Q: The target is a PadR family transcriptional regulator from the Terrabacteria group, possibly just one domain of it.

Target sequence: MNTQFKKGVLELIVLKAIVSDDLYGYQLVSRINEVIQVNEGTIYPLLKRLSNDRLLESYLKESTEGPPRKYYHITSLGLERYDALLSEWTDFSDSVNAYLKGVE

Starting minibinder, 69 residues: GLSFEEYYQQLVALFEAKDYDRGKQLARRLAEQFPEFQFHAEALQEAGDDEEALREIFIFLFEAMLAAR

The two are predicted to dock like this:
């Protein structure tokens, strides 16, 4: 998958994963690997960018043993971005699939 | 060299002591024995002296190490 194409799809998938529940970083990597192959080298920069753009908020959750985990919560702006990305993806994928299936 | 558990315990101790210089060195040695952690070791070097970035990367490293157990 082209790197630029993958980045656009990954943003949508990451936001979707957090819509219902806050997740910590490696939990996101694991969850997304169920859909497409990714590693922390791909996901970590994306999480930083989404947080810098205020689409996500992060907080530390203390553990009884060992270091804390960093959780991500989707913001109202993030939800708006998710809805927009989903609409764009749906329109794009529907058009491409129709062409590839030979709509005459 | 150290076992995986020894790396984890020592890295956590250095993180809690805020000894990021030794932590970076130990993470590099970890990555030499366990190549799946090479991204984290490199990211720690690239972070330089940026404490906020270093702490974020160490936290991601620990999450990854716990998952690999």

What does the site look like?

A: It includes the target's helical residues G25, Y26, V29, E40, G41, Y44 and K48, strand residues L60, R69 and K70, and loop residues Y24, G66, P67 and P68. All structures and binding outcomes here are computed, not measured.

Q: Each design modifies the best design so far, initially the starting one. Binder F39, in helix 3, rests against target E40, G41 and Y44. How does F39L look for binding?

A: Very poor; predicted binding deteriorates sharply. The binder cannot be placed reliably, so its new contacts are unknown. Leucine probably cannot cover this patch as a broad, flat ring does.

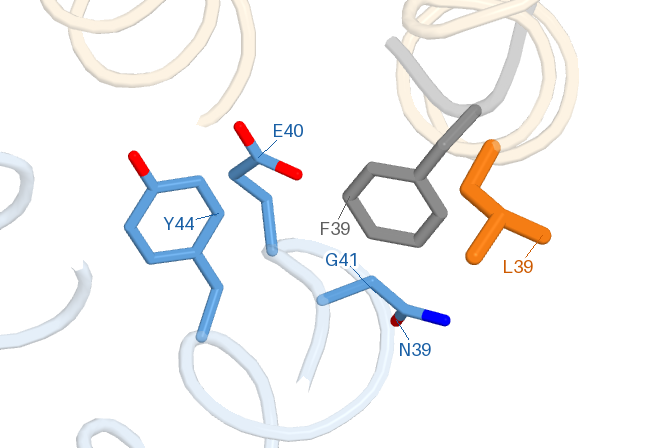
F39L near target E40, G41 and Y44, with the old side chain gray, the new one orange and target residues blue. Each close-up shows one of several predicted models, with close polar atoms joined by dashes; the text follows the consensus of the predictions, so the two can differ.

Q: Binder F62, in helix 4, touches target P67. What does F62P do to affinity?

A: It greatly reduces predicted affinity and leaves no trustworthy pose. Proline lacks the backbone NH needed for helical hydrogen bonding, so it likely distorts the helix carrying much of the interface.

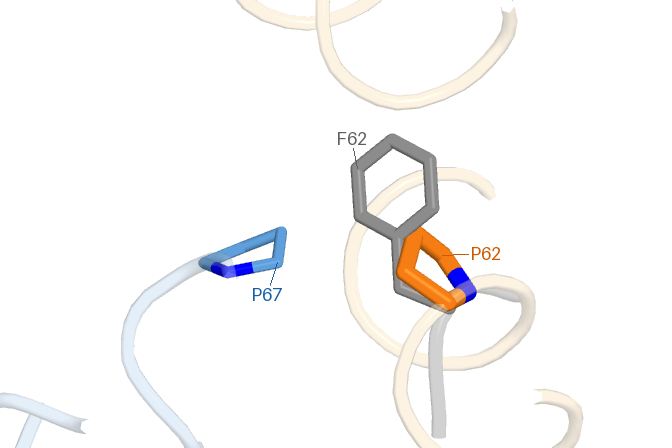
F62P beside target P67.

Q: Binder E16, in helix 1, only grazes target G66, and binder A53, in helix 4, has no consistent contact. How would you describe the impact of E16F/A53E?

A: Positive, by prediction, and this becomes the best design so far. F16 lies against target G66 and P67, while E53 forms a salt bridge with target K48. A ring suits a glycine-proline surface and an acid suits lysine, but neither substitution can be credited alone.

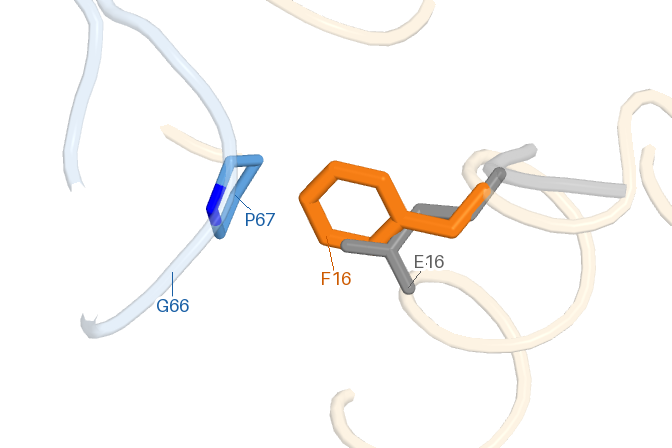
E16F beside target G66 and P67.

Q: Binder E53 now pairs with target K48, and binder I59, also in helix 4, contacts target P68 and R69. How does E53Y/I59L look?

A: Modelled binding deteriorates badly. Y53 leans on target Y44 and K48 without a salt bridge, and L59 keeps target P68 but loses R69. Aromatic bulk, altered branching or both could be responsible.

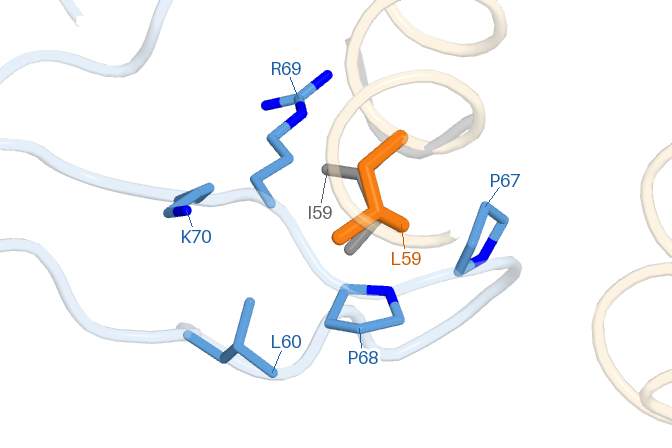
I59L near target P68 and R69.

Q: Binder E56, in helix 4, touches target Y44 and K70 and makes a salt bridge with the latter. What does E56D do to affinity?

A: It raises predicted affinity and is carried forward. D56 keeps the bridge to target K70 without the earlier packing. The shorter acid may hold that charge pair with less flexibility or crowding.

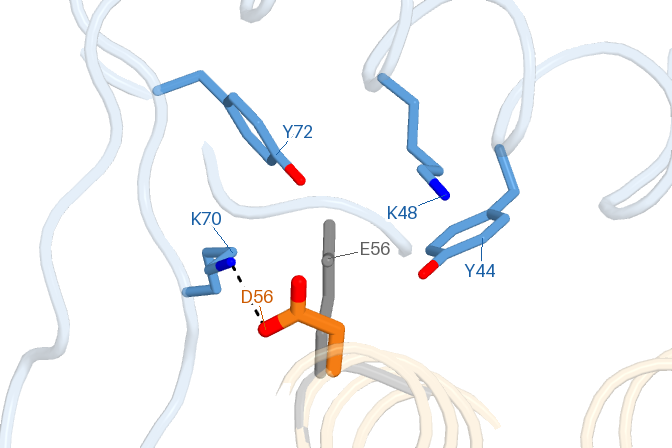
E56D among target Y44, K48 and K70.

Q: Binder A67, near the end of helix 4, sits against target Y26. What is the impact of A67Q?

A: Negative in the prediction, so alanine stays. Q67 still touches target Y26, and the contacts do not explain the decline.

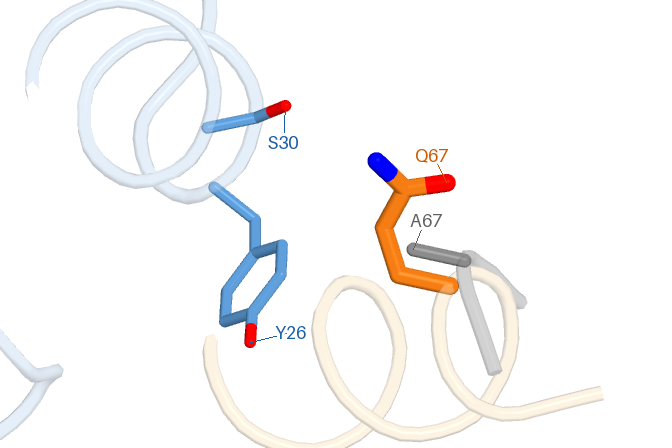
A67Q near target Y26 and S30.

Q: Binder H40, in helix 3, contacts target E40, and binder F62 meets target P67. How does H40N/F62L look for binding?

A: Predicted binding is much weaker. N40 still touches target E40 and adds a backbone hydrogen bond to it, while L62 stays on target P67. Binder F15 replaces V12 against that proline, and binder F39 loses target G41 and Y44. This suggests a shifted interface, which either substitution might cause.

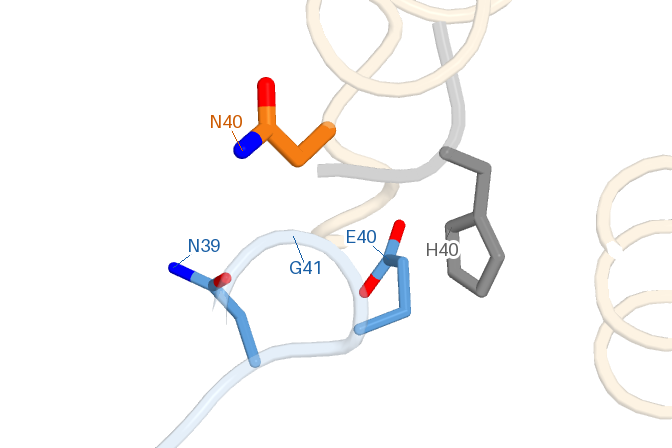
H40N near target E40 and G41, with the old binder laid onto the new pose.

Q: Binder F39 covers target E40, G41 and Y44, and binder I59 lies against target P68 and R69. What does F39N/I59R do to affinity?

A: Computed affinity falls steeply, with no dependable pose to inspect. Both substitutions replace hydrophobic side chains with polar ones, and the arginine might also repel target R69, but their effects cannot be separated.

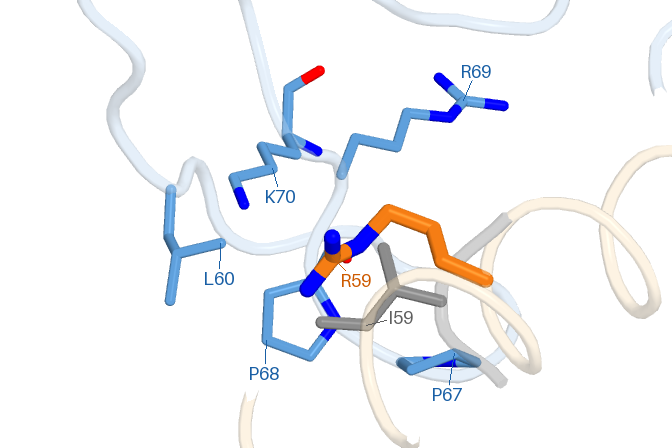
I59R near target P68, R69 and K70.

Q: Binder E63, in helix 4, touches target Y24 and hydrogen-bonds to the backbone of target G25, Y26 and K70. How would you describe the impact of E63A?

A: Strongly negative, as modelled. A63 retains the contact with target Y24 but none of the hydrogen bonds. The carboxylate probably anchors the helix by accepting bonds from backbone NH groups, which a methyl group cannot do.

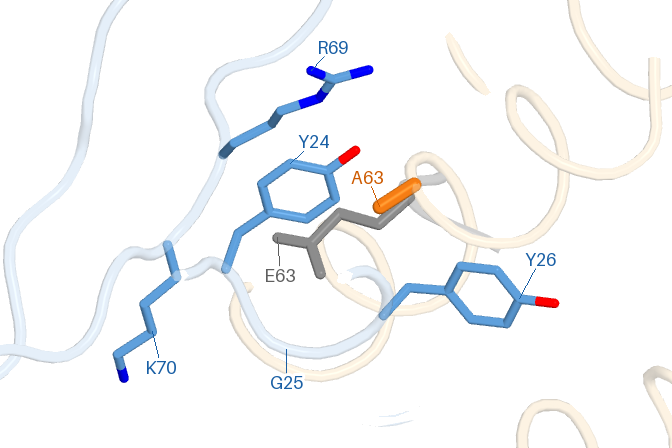
E63A among target Y24, G25, Y26 and K70.

Q: Glutamine is much closer in shape to that backbone-binding glutamate. How does E63Q look?

A: Very poor too; predicted binding drops sharply. Q63 touches target Y24 and R69, yet the backbone hydrogen bonds are gone. Similar length is apparently insufficient, and the site seems to need a charged group with both oxygens available as acceptors.

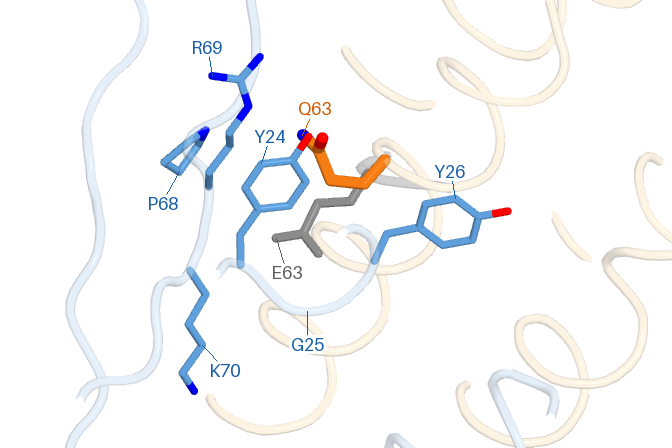
E63Q among target Y24, G25, Y26, R69 and K70.

Q: Binder A64, in helix 4, contacts target Y26. What does A64I do to affinity?

A: It reduces predicted affinity. I64 reaches target E40 as well as Y26, while binder F60 loses its contact with that tyrosine. Isoleucine branches close to the backbone, which may fit awkwardly at this helical position.

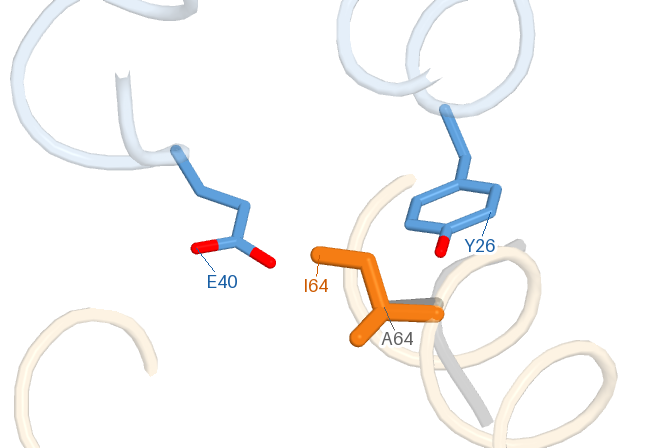
A64I near target Y26 and E40.

Q: In the best design so far, binder E53 hydrogen-bonds to target Y44 and lies against target K48, forming a salt bridge. What is the impact of E53F?

A: The predicted impact is heavily negative. F53 rests on target Y44 and K48, as tyrosine does in E53Y/I59L. The polar interactions disappear, but that need not be the cause: a bulky ring here may itself disturb how the helix sits.

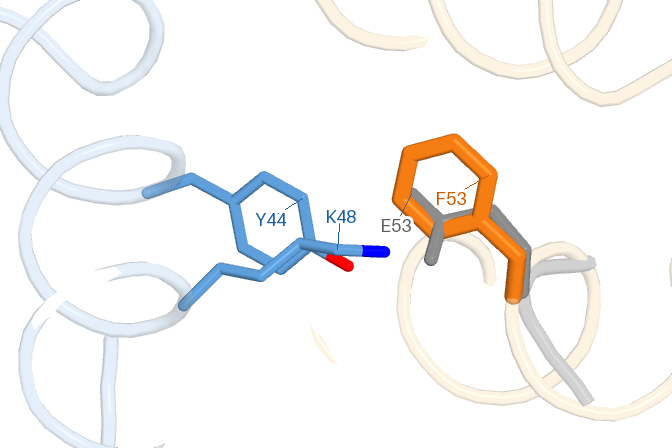
E53F beside target Y44 and K48.

Q: Binder F39 spans target E40, G41 and Y44, and binder H40 touches the same glutamate. How does F39H/H40D look for binding?

A: Modelled binding deteriorates severely. H39 keeps only target G41, D40 puts a negative charge near target E40, and binder R55 ends up near the likewise positive target K70. Lost packing and repulsion plausibly both contribute.

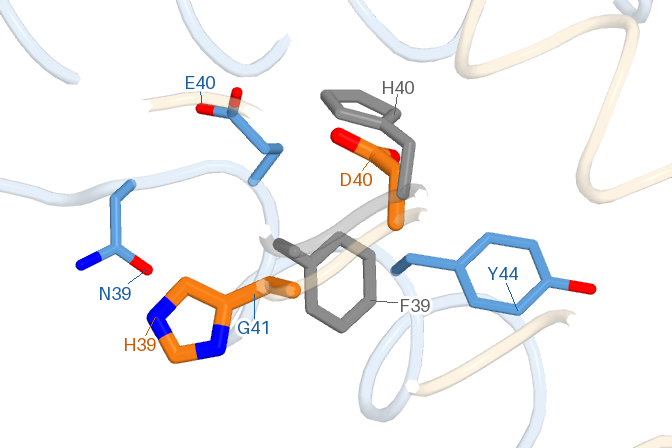
F39H/H40D near target E40, G41 and Y44.

Q: Binder F60, in helix 4, nestles among target G25, Y26, V29, E40 and Y44. What does F60Y do to affinity?

A: It lowers expected affinity by a wide margin. Y60 loses target V29 but keeps the other contacts. The pocket may have no room or hydrogen-bond partner for the added hydroxyl.

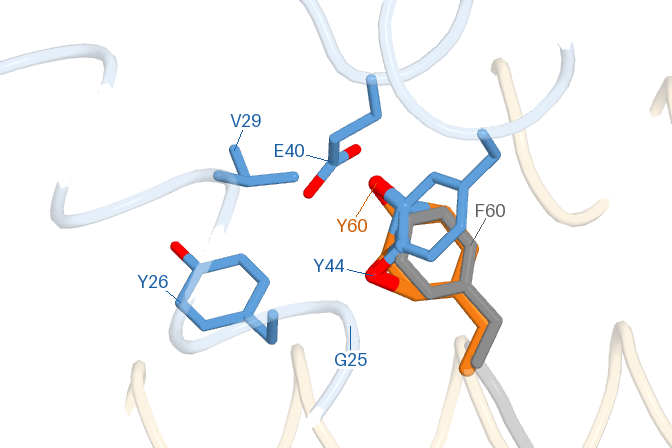
F60Y among target G25, Y26, V29, E40 and Y44.

Q: Binder position 64 is still an alanine against target Y26. How would you describe the impact of A64F?

A: Positive, the prediction says, making this the best design so far. F64 spreads over target Y26, V29 and E40, and binder F15 gains contact with target P67. Binder F60 loses target Y26 just as with A64I, so that loss does not explain the opposite outcomes. More likely, the ring reaches surface that isoleucine cannot, without crowding the backbone.

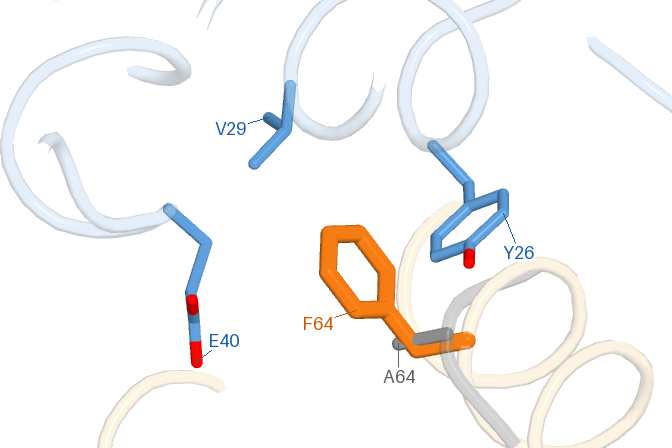
A64F near target Y26, V29 and E40.

Q: Binder E53 still has its salt bridge to target K48. How does E53P look?

A: Unremarkable, with predicted binding about the same, so glutamate stays. P53 makes no lasting target contact, which suggests the bridge is dispensable here and that the aromatic variants suffer mainly from bulk. Proline is probably tolerated because this position, unlike 62, lies near the start of the helix.

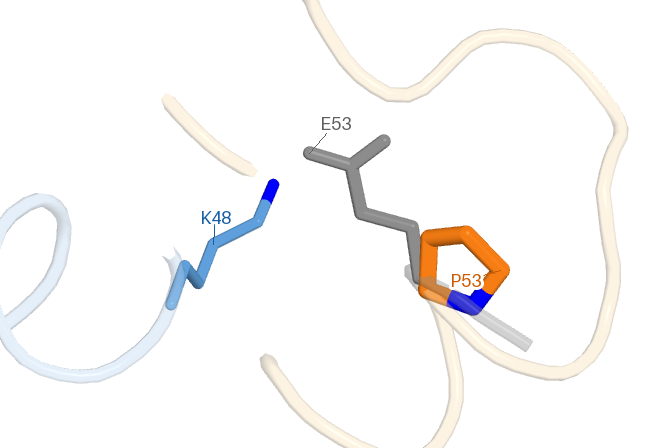
E53P beside target K48.

Q: Binder F60 now contacts target G25, E40 and Y44, and binder F62 remains on target P67. What does F60M/F62K do to affinity?

A: It cuts predicted affinity drastically, and no reliable pose emerges. Removing both rings may leave helix 4 too little hydrophobic surface to settle on the target, though the blame cannot be divided.

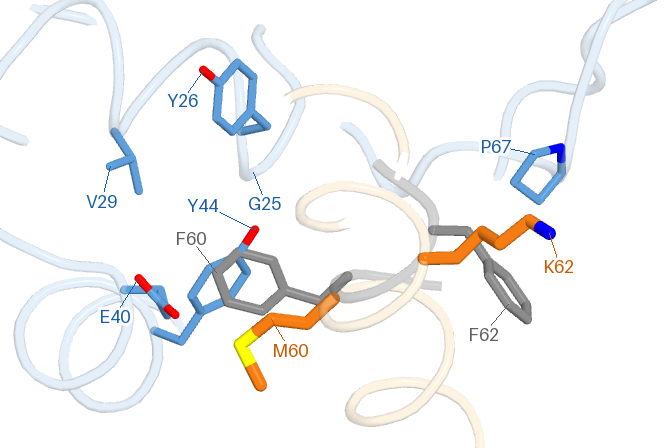
F60M/F62K near target G25, E40, Y44 and P67.

Q: And what is the impact of F60M alone, replacing just the ring against target G25, E40 and Y44?

A: Strongly negative again in the prediction. M60 holds only target Y44, which loses its contacts with binder F39 and I57 and gains a hydrogen bond to binder E63. Binder R55 also approaches the like charge of target K70. The rigid phenylalanine appears to organize its neighbours in a way flexible methionine does not.

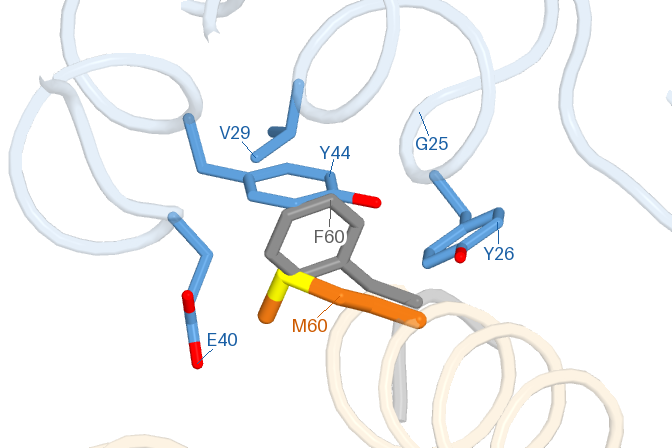
F60M among target G25, E40 and Y44.

Q: Which design ranks best overall?

A: The one carrying E16F/A53E/E56D/A64F. Its predicted binding is far better than the starting design's, and its interface is modelled with confidence.

Its sequence: GLSFEEYYQQLVALFFAKDYDRGKQLARRLAEQFPEFQFHAEALQEAGDDEEELRDIFIFLFEFMLAAR

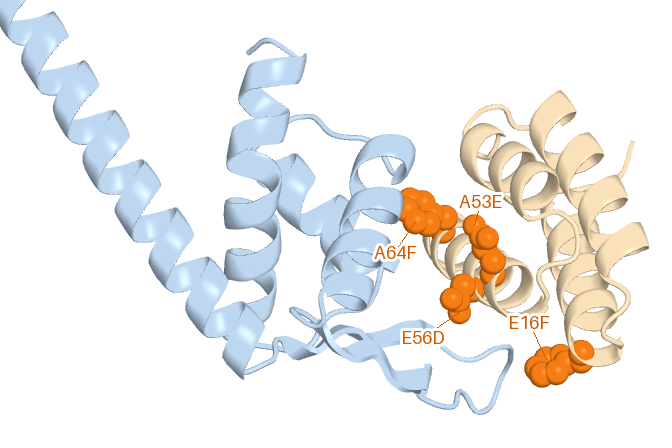
The whole final complex, with the target pale blue, the binder pale orange and side chains that differ from the start as orange spheres.

Q: What does this target want from a binder?

A: The predictions favor a core of binder F39 and F60 against the target surface around E40 and Y44, with binder E63 gripping the backbone of target G25, Y26 and K70. Even conservative replacements at these positions are costly. They also favor phenylalanine at binder 64, reaching target Y26 and V29, and a short acid at binder 56, facing target K70.

Along the target's G66 to P68 loop, the favored design has hydrophobic binder residues, including F16, I59 and F62, though the evidence for them comes from paired substitutions or a proline. Binder H40 is likewise supported only by pairs, and alanine fares better than glutamine at binder 67.

On the binder, the predictions argue against aromatic bulk at 53, isoleucine at 64, proline in the middle of helix 4 and, less certainly, an acid facing target E40.